# Substitutions in a minibinder against a Roseobacteraceae acyl carrier protein

The binder covers a mostly helical face of an acyl carrier protein from Roseobacteraceae, where nonpolar side chains lie among aspartates and glutamates. All complex structures are predictions, and the effects on binding are computed from them, not measured.

Target sequence: MMEKRVKEWMISYIASVLDCEAETIEADATFDILGLDSVEAVIMAGLMEEEFRVAIDPLELYENPSIAAFAAHFVKQHAQTGSEAGTPA

Starting 88-residue minibinder: NLIDVDALSEEEKKELANEFAPEFDELIEARRELREALGDPRASAAEIRKAKNRVKELYEKNGLREKRSDLYGFYKLFRMYIEAKKNQ

Co-folded model of the target and the binder:
């Protein structure tokens, strides 16, 4: 549930900011291959902090640099802290 | 002259974050506008890209003059600033 939600959010976000079809976004491709540079990945992380109410270290994106990898990491790292995670950036 | 945020104490990070208050306030507003555009079913693709590009410009102009590690430091300072503001 949460992993799918995170993955769908990221696909929807990337499709919106790149103005492309969600179906063309490969979840296993790295963010830079999808067309996001490091600043854009950090922007996405900040929005995810607000959406999911967690604190995200941008190093998590560097170490998990695709939608699929990050969503799996996100659930493992942040879902255990519950809904009262830190203030969004 | 680069600021190595990872070398700063917690107290120094808080002080530095507050020194960026005008830049961080601008970034808060730009990001809110991006969030609003993303949640608005009437927003065009061009409006969403413009809002995203505004946030990116602010990160690049005010936060990153350096390598990617400084981008991460700037991001962490920004979060500290937002949290300090909400806890007031």
């Amino acid at each position: 549930m949460m992993e799918k939600r995170v993955k769908e959010w990221m696909i929807s976000y990337i499709a919106s900011v790149l103005d492309c079809e969600a179906e063309t976004i490969e979840a296993d491709a790295t963010f830079d291959i999808l067309g996001l540079d490091s600043v854009e990945a950090v922007i996405m992380a900040g929005l995810m902090e607000e959406e999911f109410r967690v604190a995200i270290d941008p190093l998590e994106l560097y170490e998990n640099p695709s939608i699929a990898a990050f969503a799996a990491h996100f659930v493992k790292q942040h879902a255990q802290t519950g809904s009262e995670a830190g203030t969004p950036a | 002259n680069l600021i190595d945020v990872d070398a700063l104490s917690e107290e120094e990070k808080k002080e530095l974050a507050n020194e960026f208050a005008p830049e961080f306030d601008e970034l808060i507003e730009a990001r809110r506008e991006l969030r609003e555009a993303l949640g608005d079913p009437r927003a065009s693709a061009a409006e969403i890209r413009k809002a995203k590009n505004r946030v990116k410009e602010l990160y690049e102009k005010n936060g990153l003059r350096e390598k990617r590690s400084d981008l991460y430091g700037f991001y962490k300072l920004f979060r500290m600033y937002i949290e300090a503001k909400k806890n007031q």

Binder helix 1 lies against target Y13, G46, L47 and E50. Helix 2 covers target V17, V39, E40 and I43, while helix 3 reaches target V42, E49 and P58. Each design makes substitutions in the incumbent, the best binder so far, and is compared with it.

## Design 1

R35->F/Y72->L/Y75->F/F78->R is predicted to weaken binding greatly. Without its hydroxyl, binder position 75 loses hydrogen bonds to target E49 and the G46 backbone, and the smaller L72 no longer reaches target V42 or L59. Binder F35 adds packing around target L47, apparently too little to compensate. The starting design remains the incumbent.

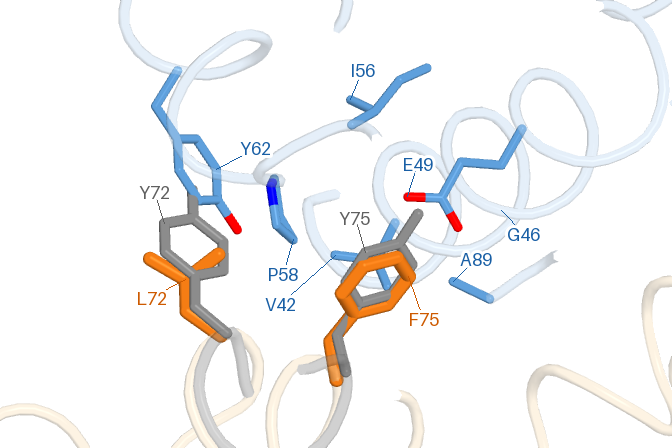
Y75->F and Y72->L near target V42, E49 and P58, with old side chains gray, new ones orange and target residues blue. Only one of the repeated predictions is pictured each time, with dashes for its possible hydrogen bonds; a bond that most other predictions lack is treated as absent in the text.

## Design 2

With L34->F/Y75->H/R79->Q, the modelled interaction gets stronger. Binder L34 touched only target L47, whereas the phenyl ring also spans Y13, V17 and I43. Binder H75 loses the tyrosine's hydrogen bonds, and Q79 replaces a salt bridge to target E49 with a hydrogen bond. Fuller nonpolar packing by F34 plausibly drives the gain, although no substitution is isolated. All three are carried forward.

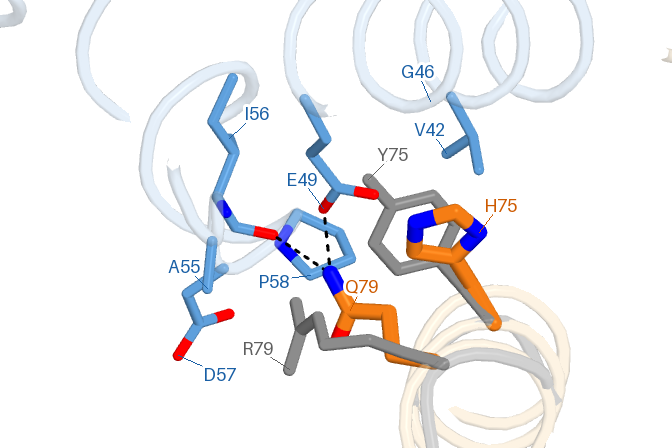
Y75->H and R79->Q beside target V42, E49 and P58.

## Design 3

R31->G/F34->Y/R49->Q brings a large predicted loss, and the binder cannot be placed reliably. Glycine removes the side chain that paired with target E50 and hydrogen-bonded to the G46 backbone. It may also destabilize binder helix 1.

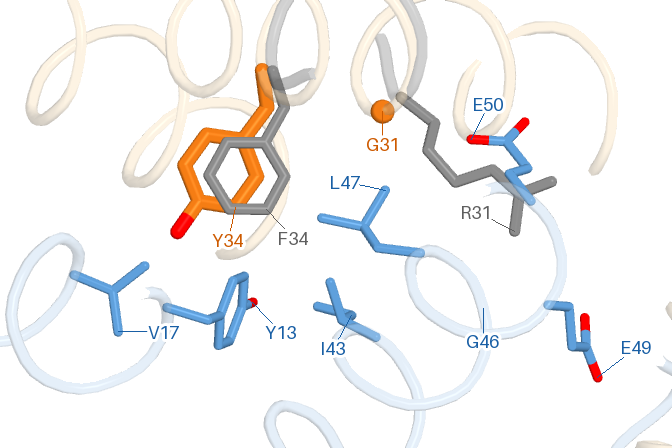
F34->Y and R31->G overlaid on the incumbent's pose, near target Y13, L47 and E50.

## Design 4

The predicted effect of R68->E/L71->A/H75->S/Q79->E is strongly negative. The short binder side chains A71 and S75 give up most of their predecessors' packing around target V39, V42 and P58, and position 68 leaves target Y62. Binder E79 sets a negative charge beside target E49, probably adding repulsion.

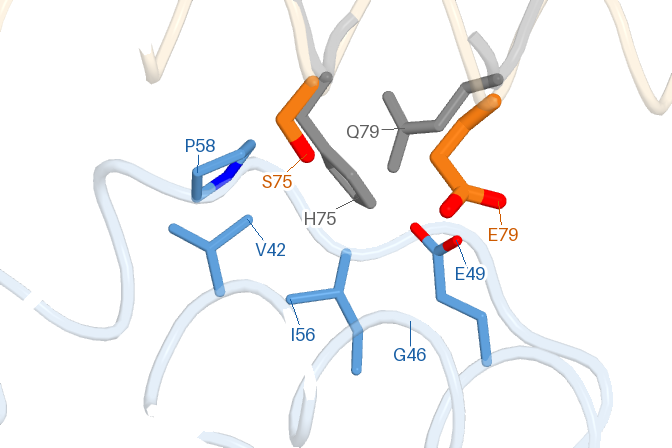
Q79->E and H75->S with target V42, E49 and P58.

## Design 5

L38->G/I48->K/Y72->N makes the modelled interaction much weaker. Binder position 38 loses target Y13, and position 48 loses target V17. Of the broad surface under the former tyrosine, binder N72 retains only target P58. Reduced nonpolar coverage is the likely cause.

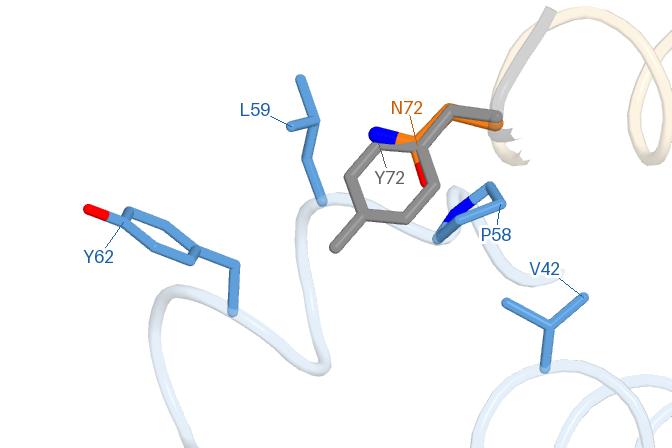
Y72->N with target V42, P58, L59 and Y62.

## Design 6

F34->L/Y59->F/Y72->K is predicted to weaken binding. Binder L34 again reaches only target L47, and K72 only target P58. Binder F59 preserves the packing against target V39, V42 and I43, so the two lost rings seem more important than the missing hydroxyl.

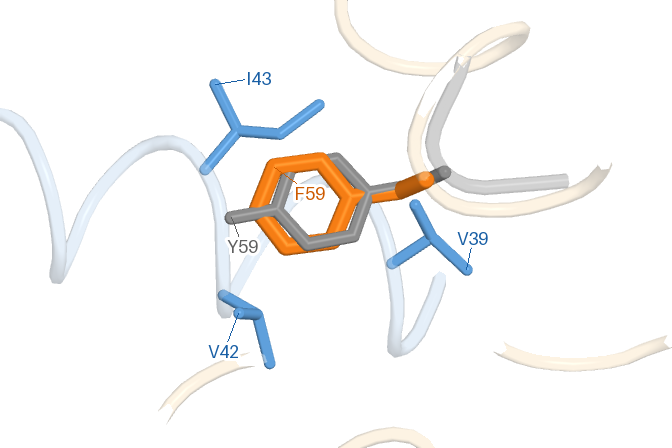
Y59->F with target V39, V42 and I43.

## Design 7

For R35->D/R49->I/K76->E, the predicted loss is large, and no dependable arrangement of the complex emerges. In the incumbent, binder R35 and K76 form salt bridges with target E50 and D57, respectively. Reversing both charges probably turns attraction into repulsion. Binder R49 had only grazed the target.

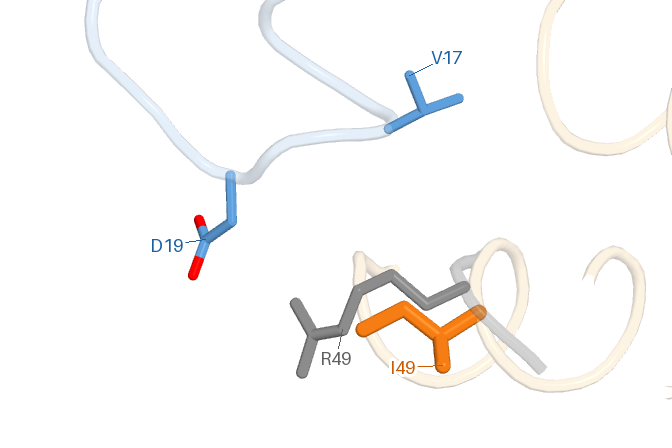
R49->I overlaid on the incumbent's pose, near target V17 and D19.

## Design 8

N1->S/A17->M/E29->V/V55->L has a positive predicted effect. Of these binder positions, only 55 consistently meets the target, resting on I43 both before and after. Elsewhere, binder R35 gains packing with target L47 and K76 with target D57, while K56 leaves target I43. The longer leucine may fit more snugly, but the contacts do not clearly explain the gain. This design becomes the incumbent.

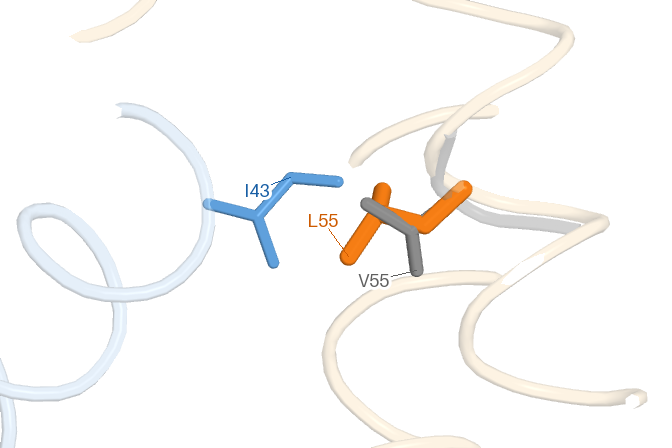
V55->L beside target I43.

## Design 9

R35->H/L55->F/K56->L/L71->T is predicted to weaken binding sharply, leaving the binder's placement uncertain. The substitutions remove the cations that paired with target D37, E40 and E50. Binder F55 might also crowd target I43, and T71 offers less nonpolar surface to target V39 and V42.

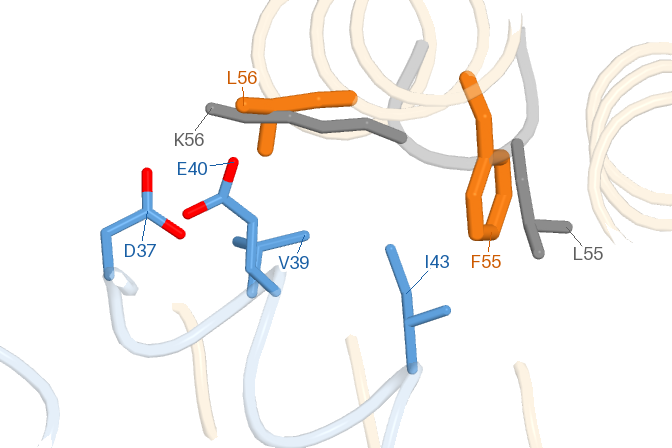
K56->L and L55->F with target D37, V39, E40 and I43.

## Design 10

E23->Q/R31->Q/R35->K leaves predicted binding essentially unchanged. Binder Q31 loses the salt bridge to target E50 and the hydrogen bond to the G46 backbone. Binder K35 still pairs with target E50, which may make the arginine at 31 dispensable here. The incumbent is retained.

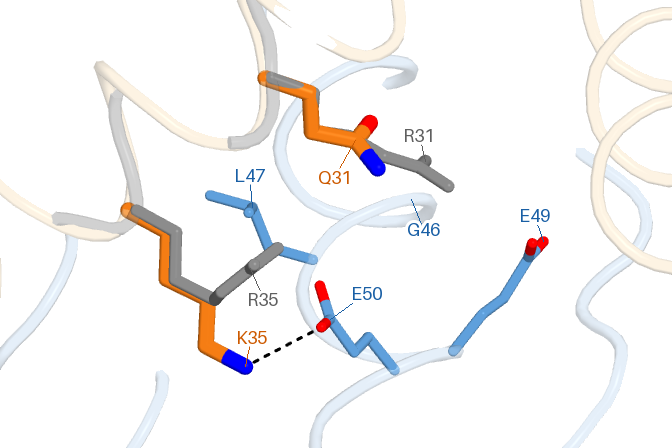
R31->Q and R35->K near target G46, L47 and E50.

## Design 11

The modelled interaction gets far weaker with R31->T/K56->R/Y72->L/Q79->R. Binder positions 31 and 35 both lose their salt bridges to target E50, and L72 misses target V42 and Y62. Binder R56 keeps the pairing with target D37 and E40, and R79 bridges to target E49 and E50, but these charges apparently cannot offset the losses.

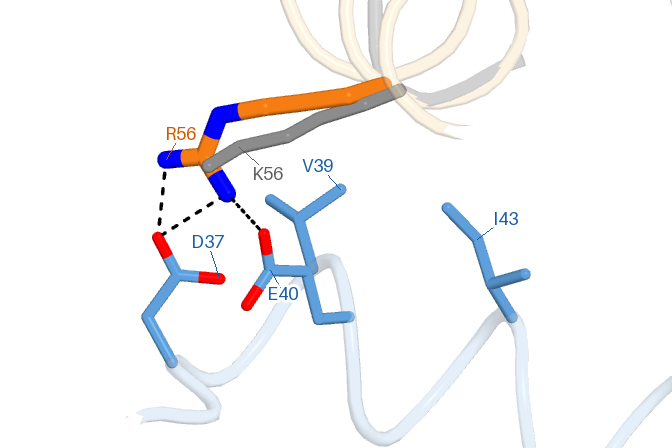
K56->R near target D37, V39 and E40.

## Design 12

F34->H/R35->K/K52->E gives a predicted loss. Binder H34 trades broad nonpolar packing for a hydrogen bond to target Y13. Binder E52 also bonds to that tyrosine, but faces target E40 with a like charge where lysine formed a salt bridge. Either substitution could be responsible, while K35 preserves the arginine's contacts.

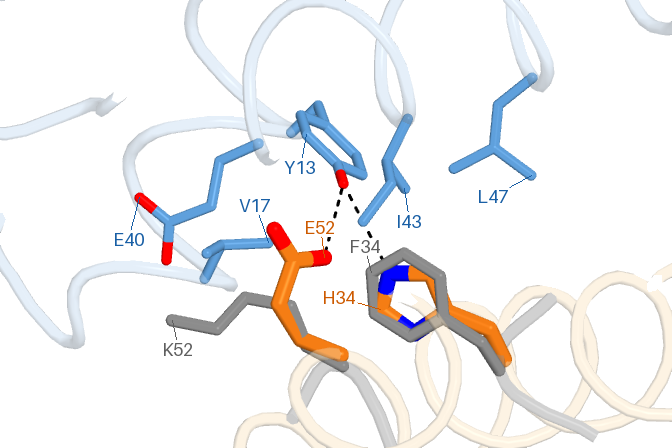
F34->H and K52->E with target Y13, V17, E40 and I43.

## Design 13

A strongly negative predicted effect follows F34->W/L38->V/Y59->R/Y72->F. The modelled complex is too uncertain for its contacts to be read. Binder R59 would bring a charge onto nonpolar target V39, V42 and I43, and W34 may be too bulky for its site.

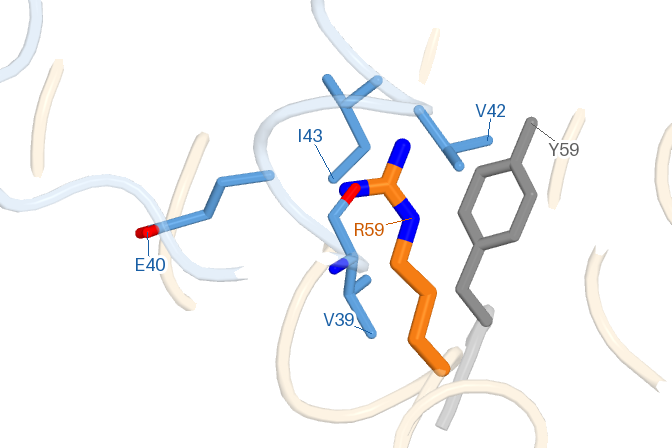
Y59->R overlaid on the incumbent's pose, near target V39, V42 and I43.

## Design 14

R31->Q/F34->M/L38->V/L55->Q weakens the modelled interaction. Binder M34 holds target Y13 and L47 but loses V17 and I43, and binder Q55 puts a polar amide against that isoleucine. Binder Q31 again sheds the arginine's polar contacts, but its tolerance in design 10 points toward the other substitutions.

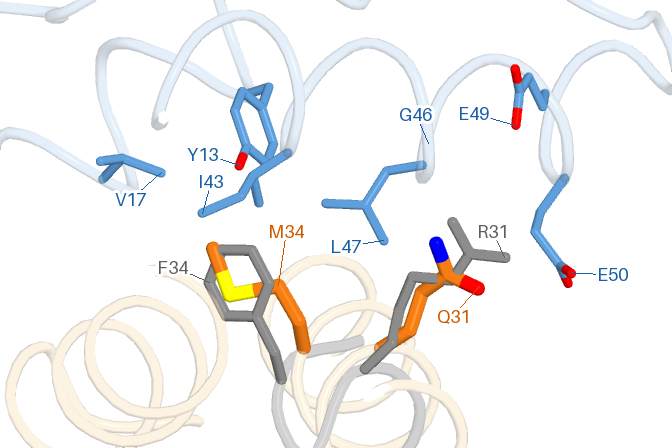
F34->M and R31->Q with target Y13, I43, L47 and E50.

## Design 15

The predicted effect of F34->Y/L55->V/L71->V/Y72->F is negative. Binder Y34 gains a hydrogen bond to target Y13 but loses V17, and binder V71 falls short of target S38. Binder V55 and F72 keep their partners. The added hydroxyl or the shorter aliphatic side chains may loosen the fit.

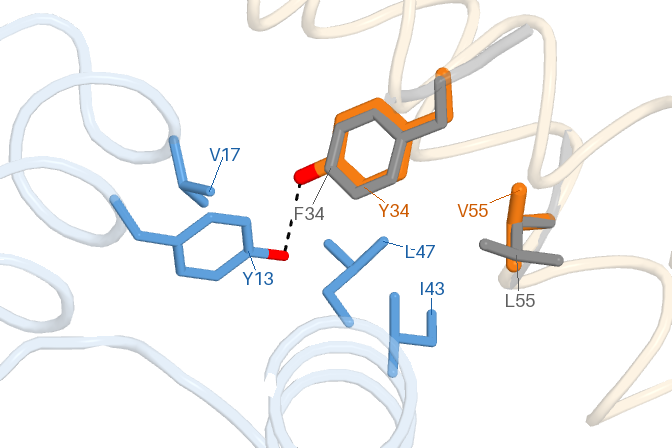
F34->Y and L55->V with target Y13, V17, I43 and L47.

## Design 16

R31->Y/K52->S/E60->L is predicted to be roughly neutral. Salt bridges to target E40 and E50 disappear, but binder Y31 lies across target I43, G46 and L47, and L60 removes a like charge near target D37. These effects may cancel, and the incumbent stays.

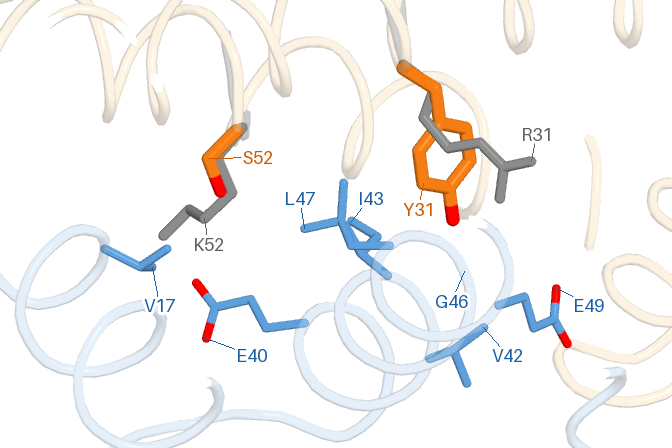
R31->Y and K52->S with target E40, I43, G46 and L47.

## What the target favors

The best binder overall is design 8, which carries N1->S/A17->M/E29->V/L34->F/V55->L/Y75->H/R79->Q and is predicted to bind more strongly than the start.

Final sequence: SLIDVDALSEEEKKELMNEFAPEFDELIVARREFREALGDPRASAAEIRKAKNRLKELYEKNGLREKRSDLYGFHKLFQMYIEAKKNQ

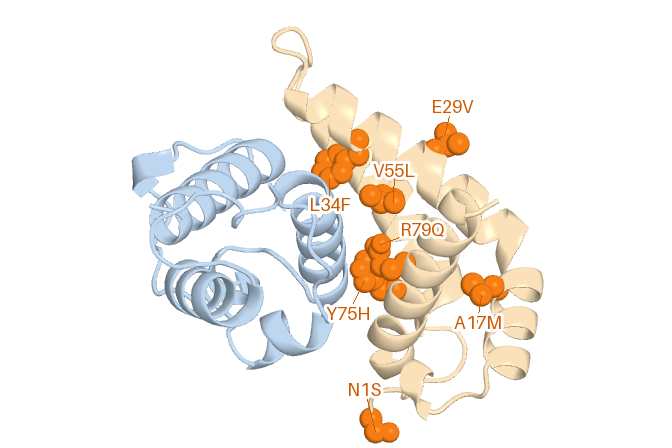
The final complex, with the target pale blue, the binder pale orange and substituted side chains as orange spheres.

The predictions favor a nonpolar core bordered by positive charges, although each preference is inferred from combined substitutions. Phenylalanine at binder position 34 best covers target Y13, V17, I43 and L47. Leucines at binder positions 38, 55 and 71 and an aromatic ring at 59 suit target Y13, V39, V42 and I43. An aromatic ring at binder position 72 spans target V42, P58, L59 and Y62, with binder H75 and Q79 accommodated nearby.

Around this core, the predictions favor cations at binder positions 56 and 76, facing target D37, E40 and D57, and at 31 or 35, facing target E50. Some salt bridges appear expendable when other substitutions compensate. The predictions disfavor acidic residues at binder positions 35, 52, 76 and 79, and smaller or more polar side chains at 34, 38, 55, 71 and 72.